The target is a pyruvate kinase C-terminal domain-containing protein from Archaea.

Target sequence: MSVKTYYFDKASSKHTGKVLALAKEYLIDNPDIEHVVVATTEGATGIAAAKEFPDNKVIVVSHQTGFAVENENELSDANRLQIEKLGAEVLTATHVFAGIARSFRKELGTWMTTEIVAVALKTFGQGTKVCAEIAMMAADAGLVPVDKDVVCVGGTGRGADTAWVIRPANSHAFTKMRMKACLCKPLEF

Starting binder sequence: HLTQAELLQILYELMYAALDGDEDAARGVEELMRYLRRNYAESDPDFFRRAEDMVDNIMEDPG

Structure prediction before any mutation:
């Protein structure tokens, strides 16, 4: 068995449609995979994924509230409702790599393990770090199993440029997670 | 003349364009932050801090 990786020339939100199409091709060939976990900023990627994967359980992971502006989320109520009406579930929660550790780094300059792990994952691109992060967020929320593979979709900012097949783990058992197959990622990032 | 809300929205869009590889947008972020520092850092420090936080948070976009 072989799995091919598609490489985009560089990171870009323009790749979102191609990323979803490549993930769809893999899911058609691997029907035992039930879950797709997708990062979204403002909802556009989440809506597109909810439409692309009607036969899968789609979990759309937004930013934590207060990421850009206190008490606000970039995912509007209208886009959240549309994602849910398309049959997907929206998850808004603390990011496993960026919670409390980020405040200590910003205030005190102290680098903690979770942000160091995120830096290491970013050597494969920002979208790879995002895929790992949202897999654990979804597992901790009880929305994906840890004993089955899922497809994760992430990107560098808005949109998508990366997809991975992942065996999720709860965040407290991070080292049990498996980044199994890269379906696509940018070559330059 | 742009409101504070309009300035933050411009900063937000420039930041995401810069993350998408737009070099002119990246330079635009630097220029807008210098403008905001000159005009607001003393007169409305809470607003300027919100702008700084937005830049820092988006630069470390969690996905």
């Amino acid at each position: 068995m072989s799995v091919k990786t598609y490489y985009f020339d560089k990171a870009s939100s323009k790749h979102t449609g191609k990323v979803l199409a490549l993930a769809k091709e893999y899911l058609i060939d691997n029907p035992d995979i039930e879950h797709v976990v997708v990062a979204t900023t403002e909802g556009a990627t989440g809506i597109a994924a909810a439409k692309e994967f009607p036969d899968n359980k789609v979990i759309v992971v937004s930013h934590q509230t207060g990421f850009a502006v206190e008490n606000e989320n970039e995912l509007s109520d209208a886009n959240r409702l549309q994602i849910e009406k398309l049959g997907a579930e929206v998850l808004t929660a603390t990011h496993v790599f960026a919670g409390i550790a980020r405040s200590f780094r910003k205030e005190l300059g102290t680098w903690m393990t979770t942000e160091i792990v995120a830096v290491a994952l970013k050597t494969f691109g920002q979208g790879t770090k995002v895929c790992a992060e949202i897999a654990m967020m979804a597992a901790d929320a009880g929305l994906v199993p840890v004993d089955k593979d899922v497809v994760c979709v992430g990107g560098t900012g808005r949109g998508a440029d990366t997809a991975w097949v992942i065996r999720p783990a709860n965040s407290h058992a991070f080292t049990k997670m498996r980044m199994k197959a890269c379906l696509c990622k940018p070559l330059e990032f | 003349h742009l409101t504070q809300a309009e300035l933050l929205q411009i900063l937000y869009e420039l930041m995401y364009a810069a993350l998408d590889g737009d070099e002119d947008a990246a330079r635009g972020v630097e220029e807008l932050m210098r403008y905001l520092r000159r005009n607001y850092a003393e007169s409305d420090p809470d607003f300027f801090r919100r702008a700084e936080d937005m830049v820092d948070n988006i630069m470390e976009d969690p996905g």

Every structure and binding effect described here is computed, not measured.

The first candidate carries the binder mutations L19→F + D61→G, and its predicted binding is weakened relative to the running best, the starting design. In the first helix, F19 rests against target T156, which leucine only grazes. In the binder's C-terminal loop, however, glycine cannot keep the hydrogen bond from D61 to target H63, and neighboring P62 loses its backbone hydrogen bond to target K129. The polar losses may outweigh the added packing, though either mutation could be responsible.

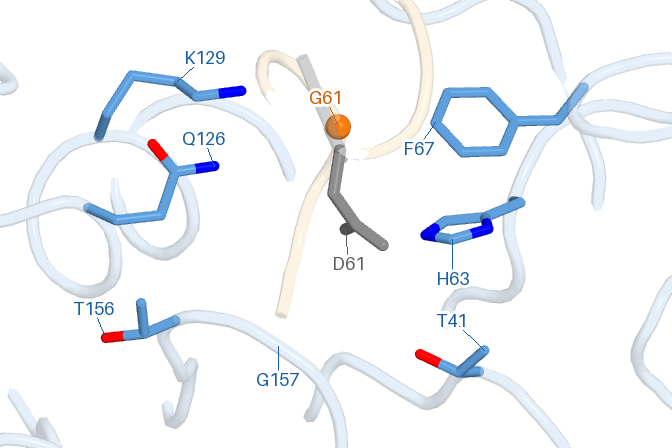
D61→G near target H63, F67 and Q126, with the old side chain in gray, the new one in orange and target residues in blue. Only one of the repeated predictions is pictured each time, with dashes for its possible hydrogen bonds; some don't hold up in repeat predictions, and the text doesn't count them.

Our model suggests that L19→Y + D61→E hinders recognition of the target. Both side chains grow, and glutamate keeps the charge of D61 while holding it farther from the backbone. This candidate cannot be placed on the target with confidence, so there are no reliable new contacts to explain the result. The starting design stays.

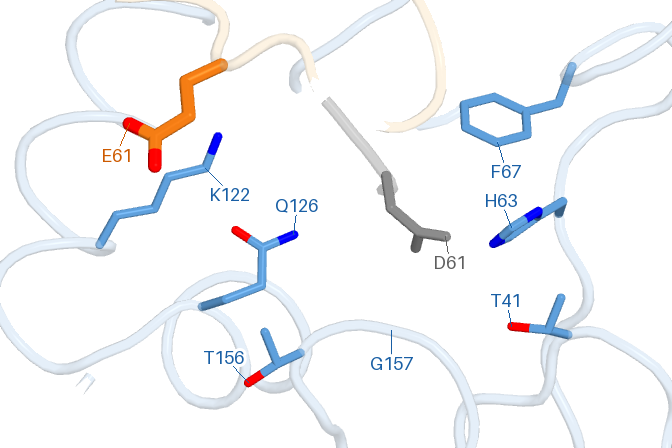
D61→E, with the variant laid onto the earlier design's pose near target H63, K122 and Q126.

In terms of binding the target, G63→S is predicted to make the binder superior to the running best. The terminal serine only brushes target Q126 and E133, so its own contacts explain little. Elsewhere, binder Y12 and L19 settle against target A68 and G157, and the salt bridge to target R102 passes from binder E60 to D61. The benefit may come from this reseating, and S63 is carried forward.

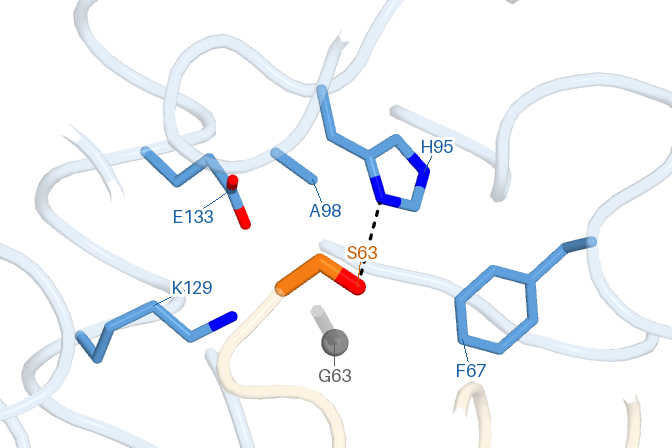
G63→S near target H95, K129 and E133, with the old binder laid onto the new pose.

With E13→K + Y16→F, predicted binding is greatly weakened relative to the running best. Binder E13 forms a salt bridge with target R158, whereas lysine brings a like charge to that arginine and finds no stable partner. F16 still lies against target G157 and R158, but loses the packing on T41 and, lacking a hydroxyl, the hydrogen bond to E74. Binder Y12 also lets go of target E42. Both mutations plausibly contribute, and neither is kept.

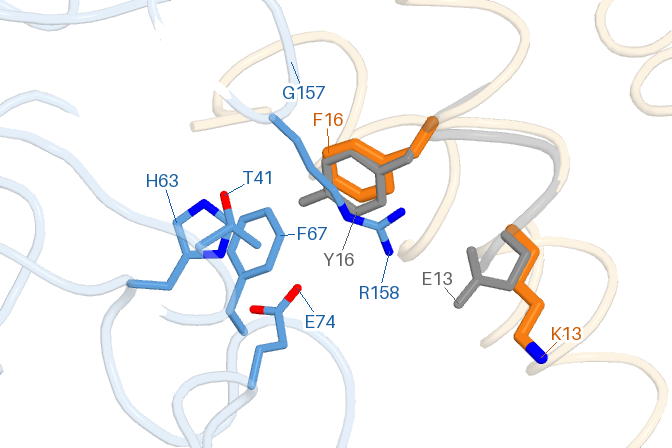
Y16→F and E13→K, shown with target T41, E74, G157 and R158.

Our model suggests that Y12→M + D20→E severely hinders recognition of the target. Binder Y12 packs against target E42, A68 and E74 and hydrogen bonds to both glutamates, while methionine retains only the A68 contact. At binder position 20, the longer glutamate abandons the hydrogen bonds to target S13 for a salt bridge with R158. That new pairing apparently cannot make up for loosening both polar anchors, and the running best stands.

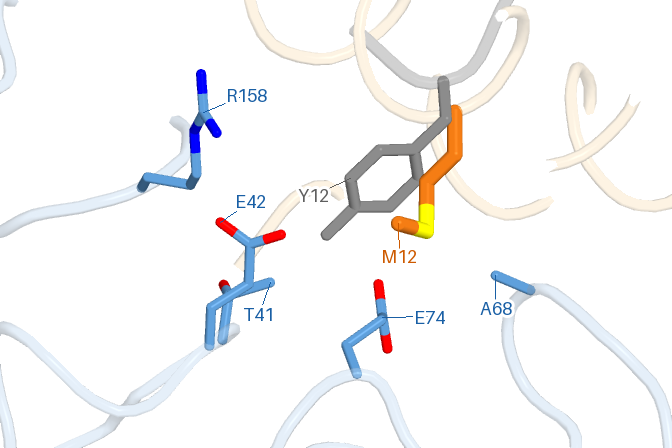
Y12→M beside target E42, A68 and E74.

For target binding, Y12→R is expected to leave the candidate inferior to the running best. Arginine might seem a natural partner for target E42 and E74, yet it merely leans on E74, forming no salt bridge and replacing neither of tyrosine's hydrogen bonds. Binder Y16 and L19 also slip off target G157. A positive charge probably achieves little here unless it actually pairs with the carboxylates, so tyrosine stays.

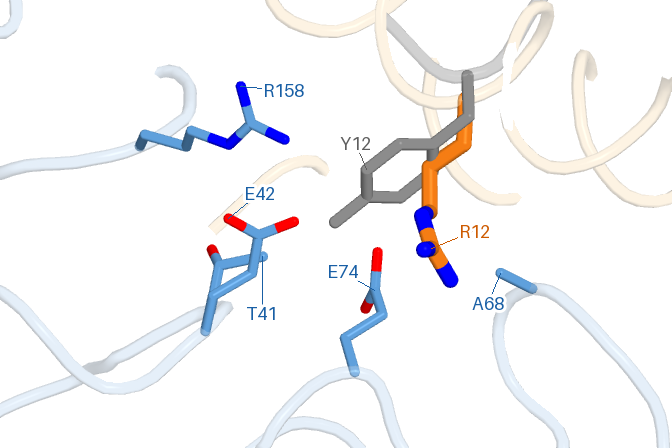
Y12→R among target T41, E42, A68 and E74.

For the candidate with V29→I + P62→G, predicted binding is improved relative to the running best. Position 29, in the binder's second helix, makes no lasting target contact with either side chain. Position 62 makes only glancing contacts before and after, but glycine lifts proline's restriction on the backbone, which may let its neighbors settle. Binder E60 regains its salt bridge to target R102, and S63 now hydrogen bonds to target Q126 and packs against T156. Both mutations are carried forward.

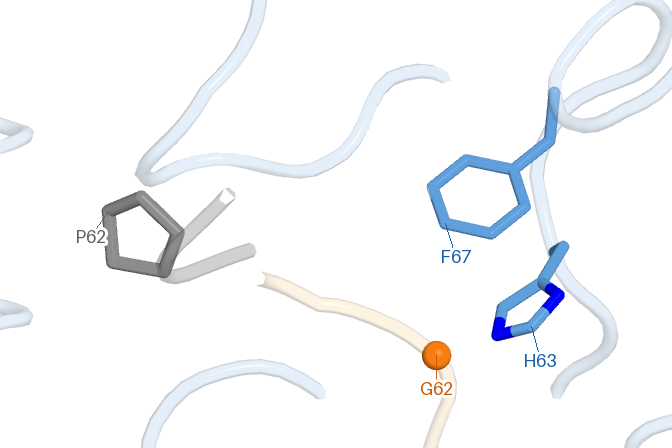
P62→G near target H63 and F67, with the old binder laid onto the new pose.

Our model suggests that G62→P hinders recognition of the target. Proline packs against target Q126 and makes a backbone hydrogen bond to it, but binder E60 loses its links to target R102 and Q126, and D61 comes away from target F67. Because I29 remains in place, this reversal isolates position 62 and supports crediting glycine for the previous gain. G62 is retained.

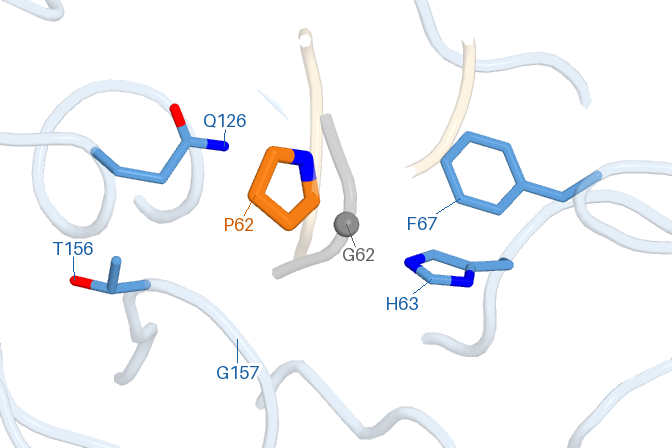
G62→P, shown with target H63, F67 and Q126.

In terms of binding the target, L19→M + G62→F is predicted to make the binder far inferior to the running best. Methionine sits against target G157 just as leucine does. F62 gains packing on target T156, but the flanking binder residues lose backbone hydrogen bonds, E60 to target Q126 and S63 to target H63. A bulky ring distorting the loop is a likely explanation, although the pair does not separate the two effects. Neither is adopted.

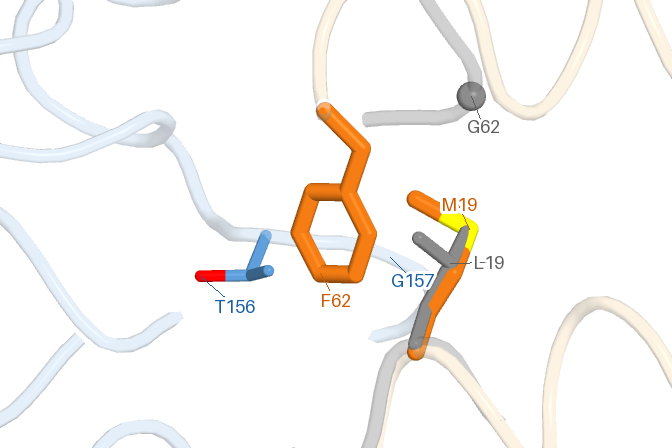
G62→F and L19→M beside target T156 and G157, with the old binder laid onto the new pose.

With Y16→W, the computed binding is weakened relative to the running best. Tryptophan covers the same target residues as tyrosine, T41, G157 and R158, but drops the hydrogen bond to E74. One helical turn away, binder Y12 loses its own bond to target E74 and its packing on A68. The larger ring seems to disturb a shared polar site without reaching any new partner, so Y16 remains.

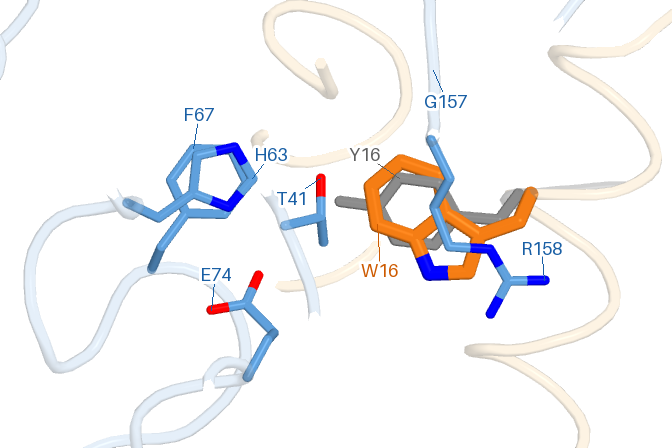
Y16→W against target T41, E74, G157 and R158.

Our model suggests that Y12→N + D20→L strongly hinders recognition of the target. No trustworthy pose emerges, so any explanation rests on the old contacts. Asparagine is probably too short to span target E42 and E74 as binder Y12 does, and a leucine side chain cannot reproduce the hydrogen bonds from D20 to target S13. The candidate is set aside.

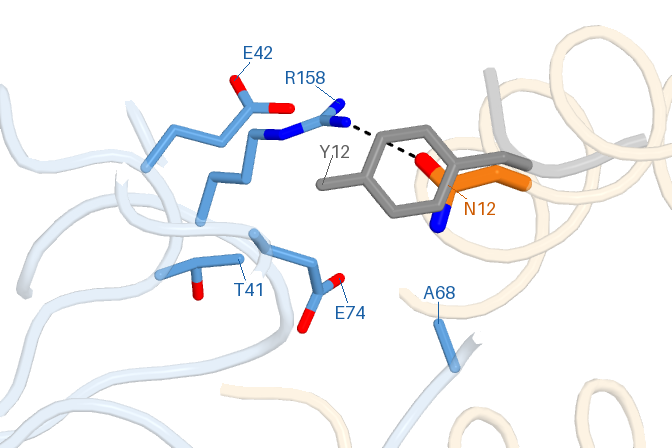
Y12→N, shown with target E42, A68 and E74.

As a binder of the target, the E13→K + L19→M candidate is expected to be inferior to the running best. M19 again preserves the contact with target G157, while K13 again gives up the salt bridge to target R158. In the loop, binder D61 and S63 lose their bonds to target K122 and Q126, respectively. The charge reversal is the likelier cause, though it is not tested alone, and both mutations are dropped.

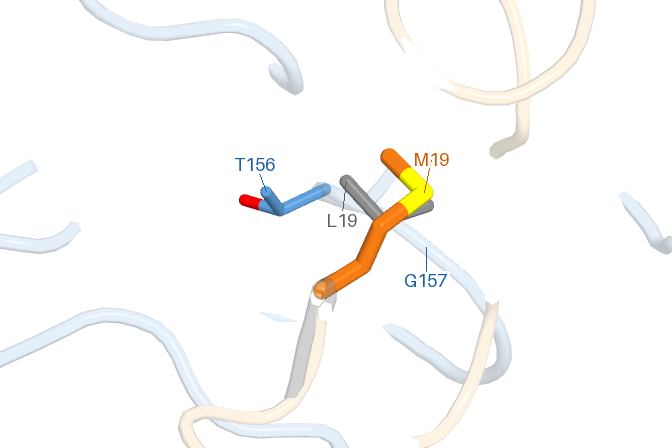
L19→M next to target T156 and G157.

With S63→W, predicted binding is improved relative to the running best. Serine makes polar contacts with target H63, Q126 and G155. Tryptophan instead fills a pocket lined by target A39, T40, V61, S62, H63, H95, E133, I134 and M137. It also hydrogen bonds to the backbone of target T40 and V61, while its own backbone pairs with that of G155. A large ring with a polar NH seems well suited to a pocket offering both nonpolar walls and backbone partners. W63 is carried forward.

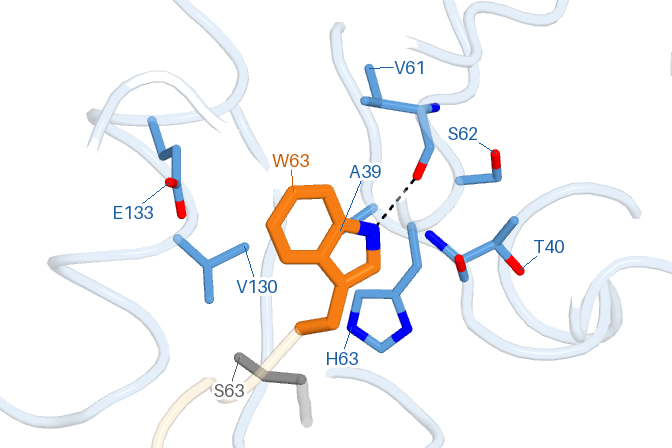
S63→W among target A39, T40, V61, H63 and E133.

Our model suggests that W63→T hinders recognition of the target. Threonine touches target V130 and G155 and hydrogen bonds to the backbone of G157, but leaves the tryptophan pocket unfilled. Binder D61 picks up a salt bridge with target K129, apparently too little to compensate. This supports the value of a large buried side chain, and W63 stays.

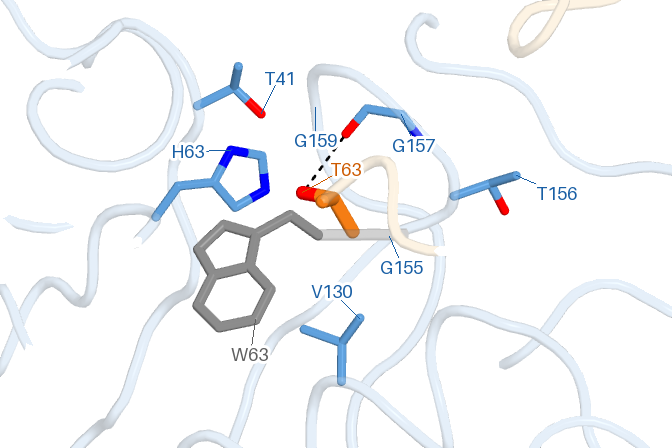
W63→T near target V130, G155 and G157.

In terms of binding the target, G62→H is predicted to make the binder inferior to the running best. Histidine keeps the backbone hydrogen bond to target Q126, packs against Q126 and T156, and bonds to the T156 backbone. Meanwhile, binder E60 loses its backbone bond to target Q126, and D61 its salt bridge to target K122. As with proline and phenylalanine, local gains accompany losses next door, suggesting that the loop fits best with glycine, which is kept.

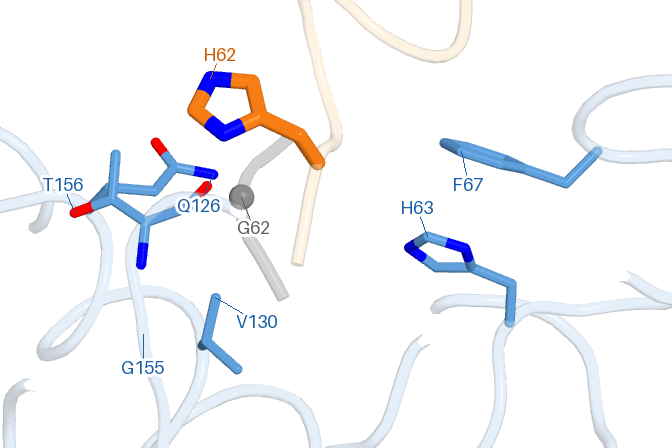
G62→H beside target Q126 and T156.

For Y35→F, predicted binding is essentially unchanged relative to the running best. Neither ring makes a stable target contact from this position in the binder's second helix, so the hydroxyl has no interface role to lose. Some contacts shift around the third helix and the loop, with no clear net effect. The mutation is not taken up.

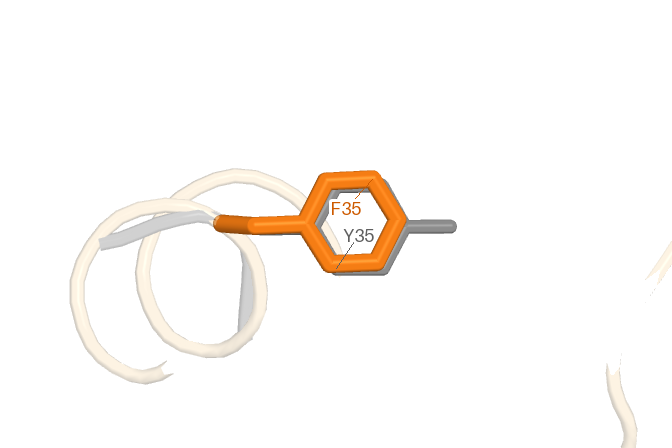
Y35→F, with no target residue close enough to be drawn.

Our model suggests that Y12→K does not appreciably affect recognition of the target. Lysine replaces tyrosine's hydrogen bonds to target E42 and E74 with salt bridges to both, and still packs on E74, though no longer on E42 or A68. Arginine, in an earlier background, formed no such bridges. What seems to matter is engaging both carboxylates, whether through a hydroxyl or an amine. With no clear gain, Y12 stays.

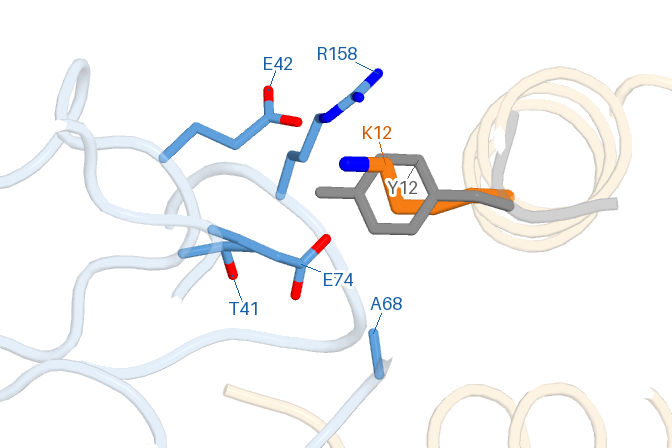
Y12→K near target E42 and E74.

For target binding, Y35→F + D53→T is expected to put the candidate on par with the running best. F35 again has no steady target partner. Threonine removes the salt bridge from D53, in the binder's third helix, to target K106, but binder E60 takes up that lysine. Neighboring acidic residues may be able to cover for one another here, and the running best is unchanged.

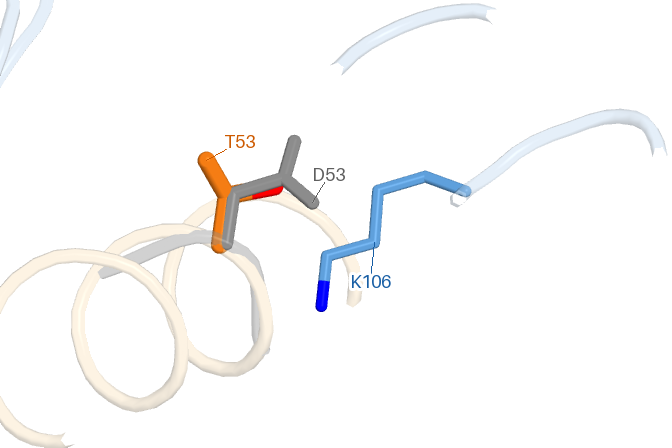
D53→T beside target K106.

The best design overall carries V29→I + P62→G + G63→W. It is predicted to bind far better than the starting design, and its modelled interface is confident.

Final binder sequence: HLTQAELLQILYELMYAALDGDEDAARGIEELMRYLRRNYAESDPDFFRRAEDMVDNIMEDGW

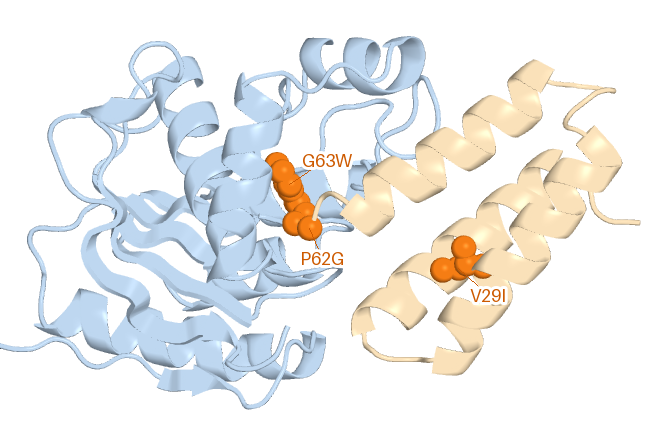
The whole final complex, with the target in pale blue, the binder in pale orange and side chains that differ from the start as orange spheres.

Against this target, the predictions favor a binder ending in tryptophan at position 63, filling the pocket around target T40, V61, I134 and M137, preceded by glycine at 62. Small polar residues at 63 fare less well, as do rigid or bulky ones at 62, even when they add contacts of their own. Nearby, acidic binder residues D56, E60 and D61 meet the basic patch of target R102, R105, K106 and K122, with D53 seemingly replaceable. Binder N57, I58 and D61 lie against target F67.

In the first helix, the predictions favor a side chain at 12 that engages both target E42 and E74, tyrosine or lysine but not arginine. At 16, they favor tyrosine, which combines packing with a hydrogen bond to target E74. Paired mutations argue more tentatively for keeping E13 opposite target R158, D20 beside target S13 and leucine at 19. The changes to avoid are those that strip these polar anchors, empty the tryptophan pocket, or crowd or stiffen the loop leading into it.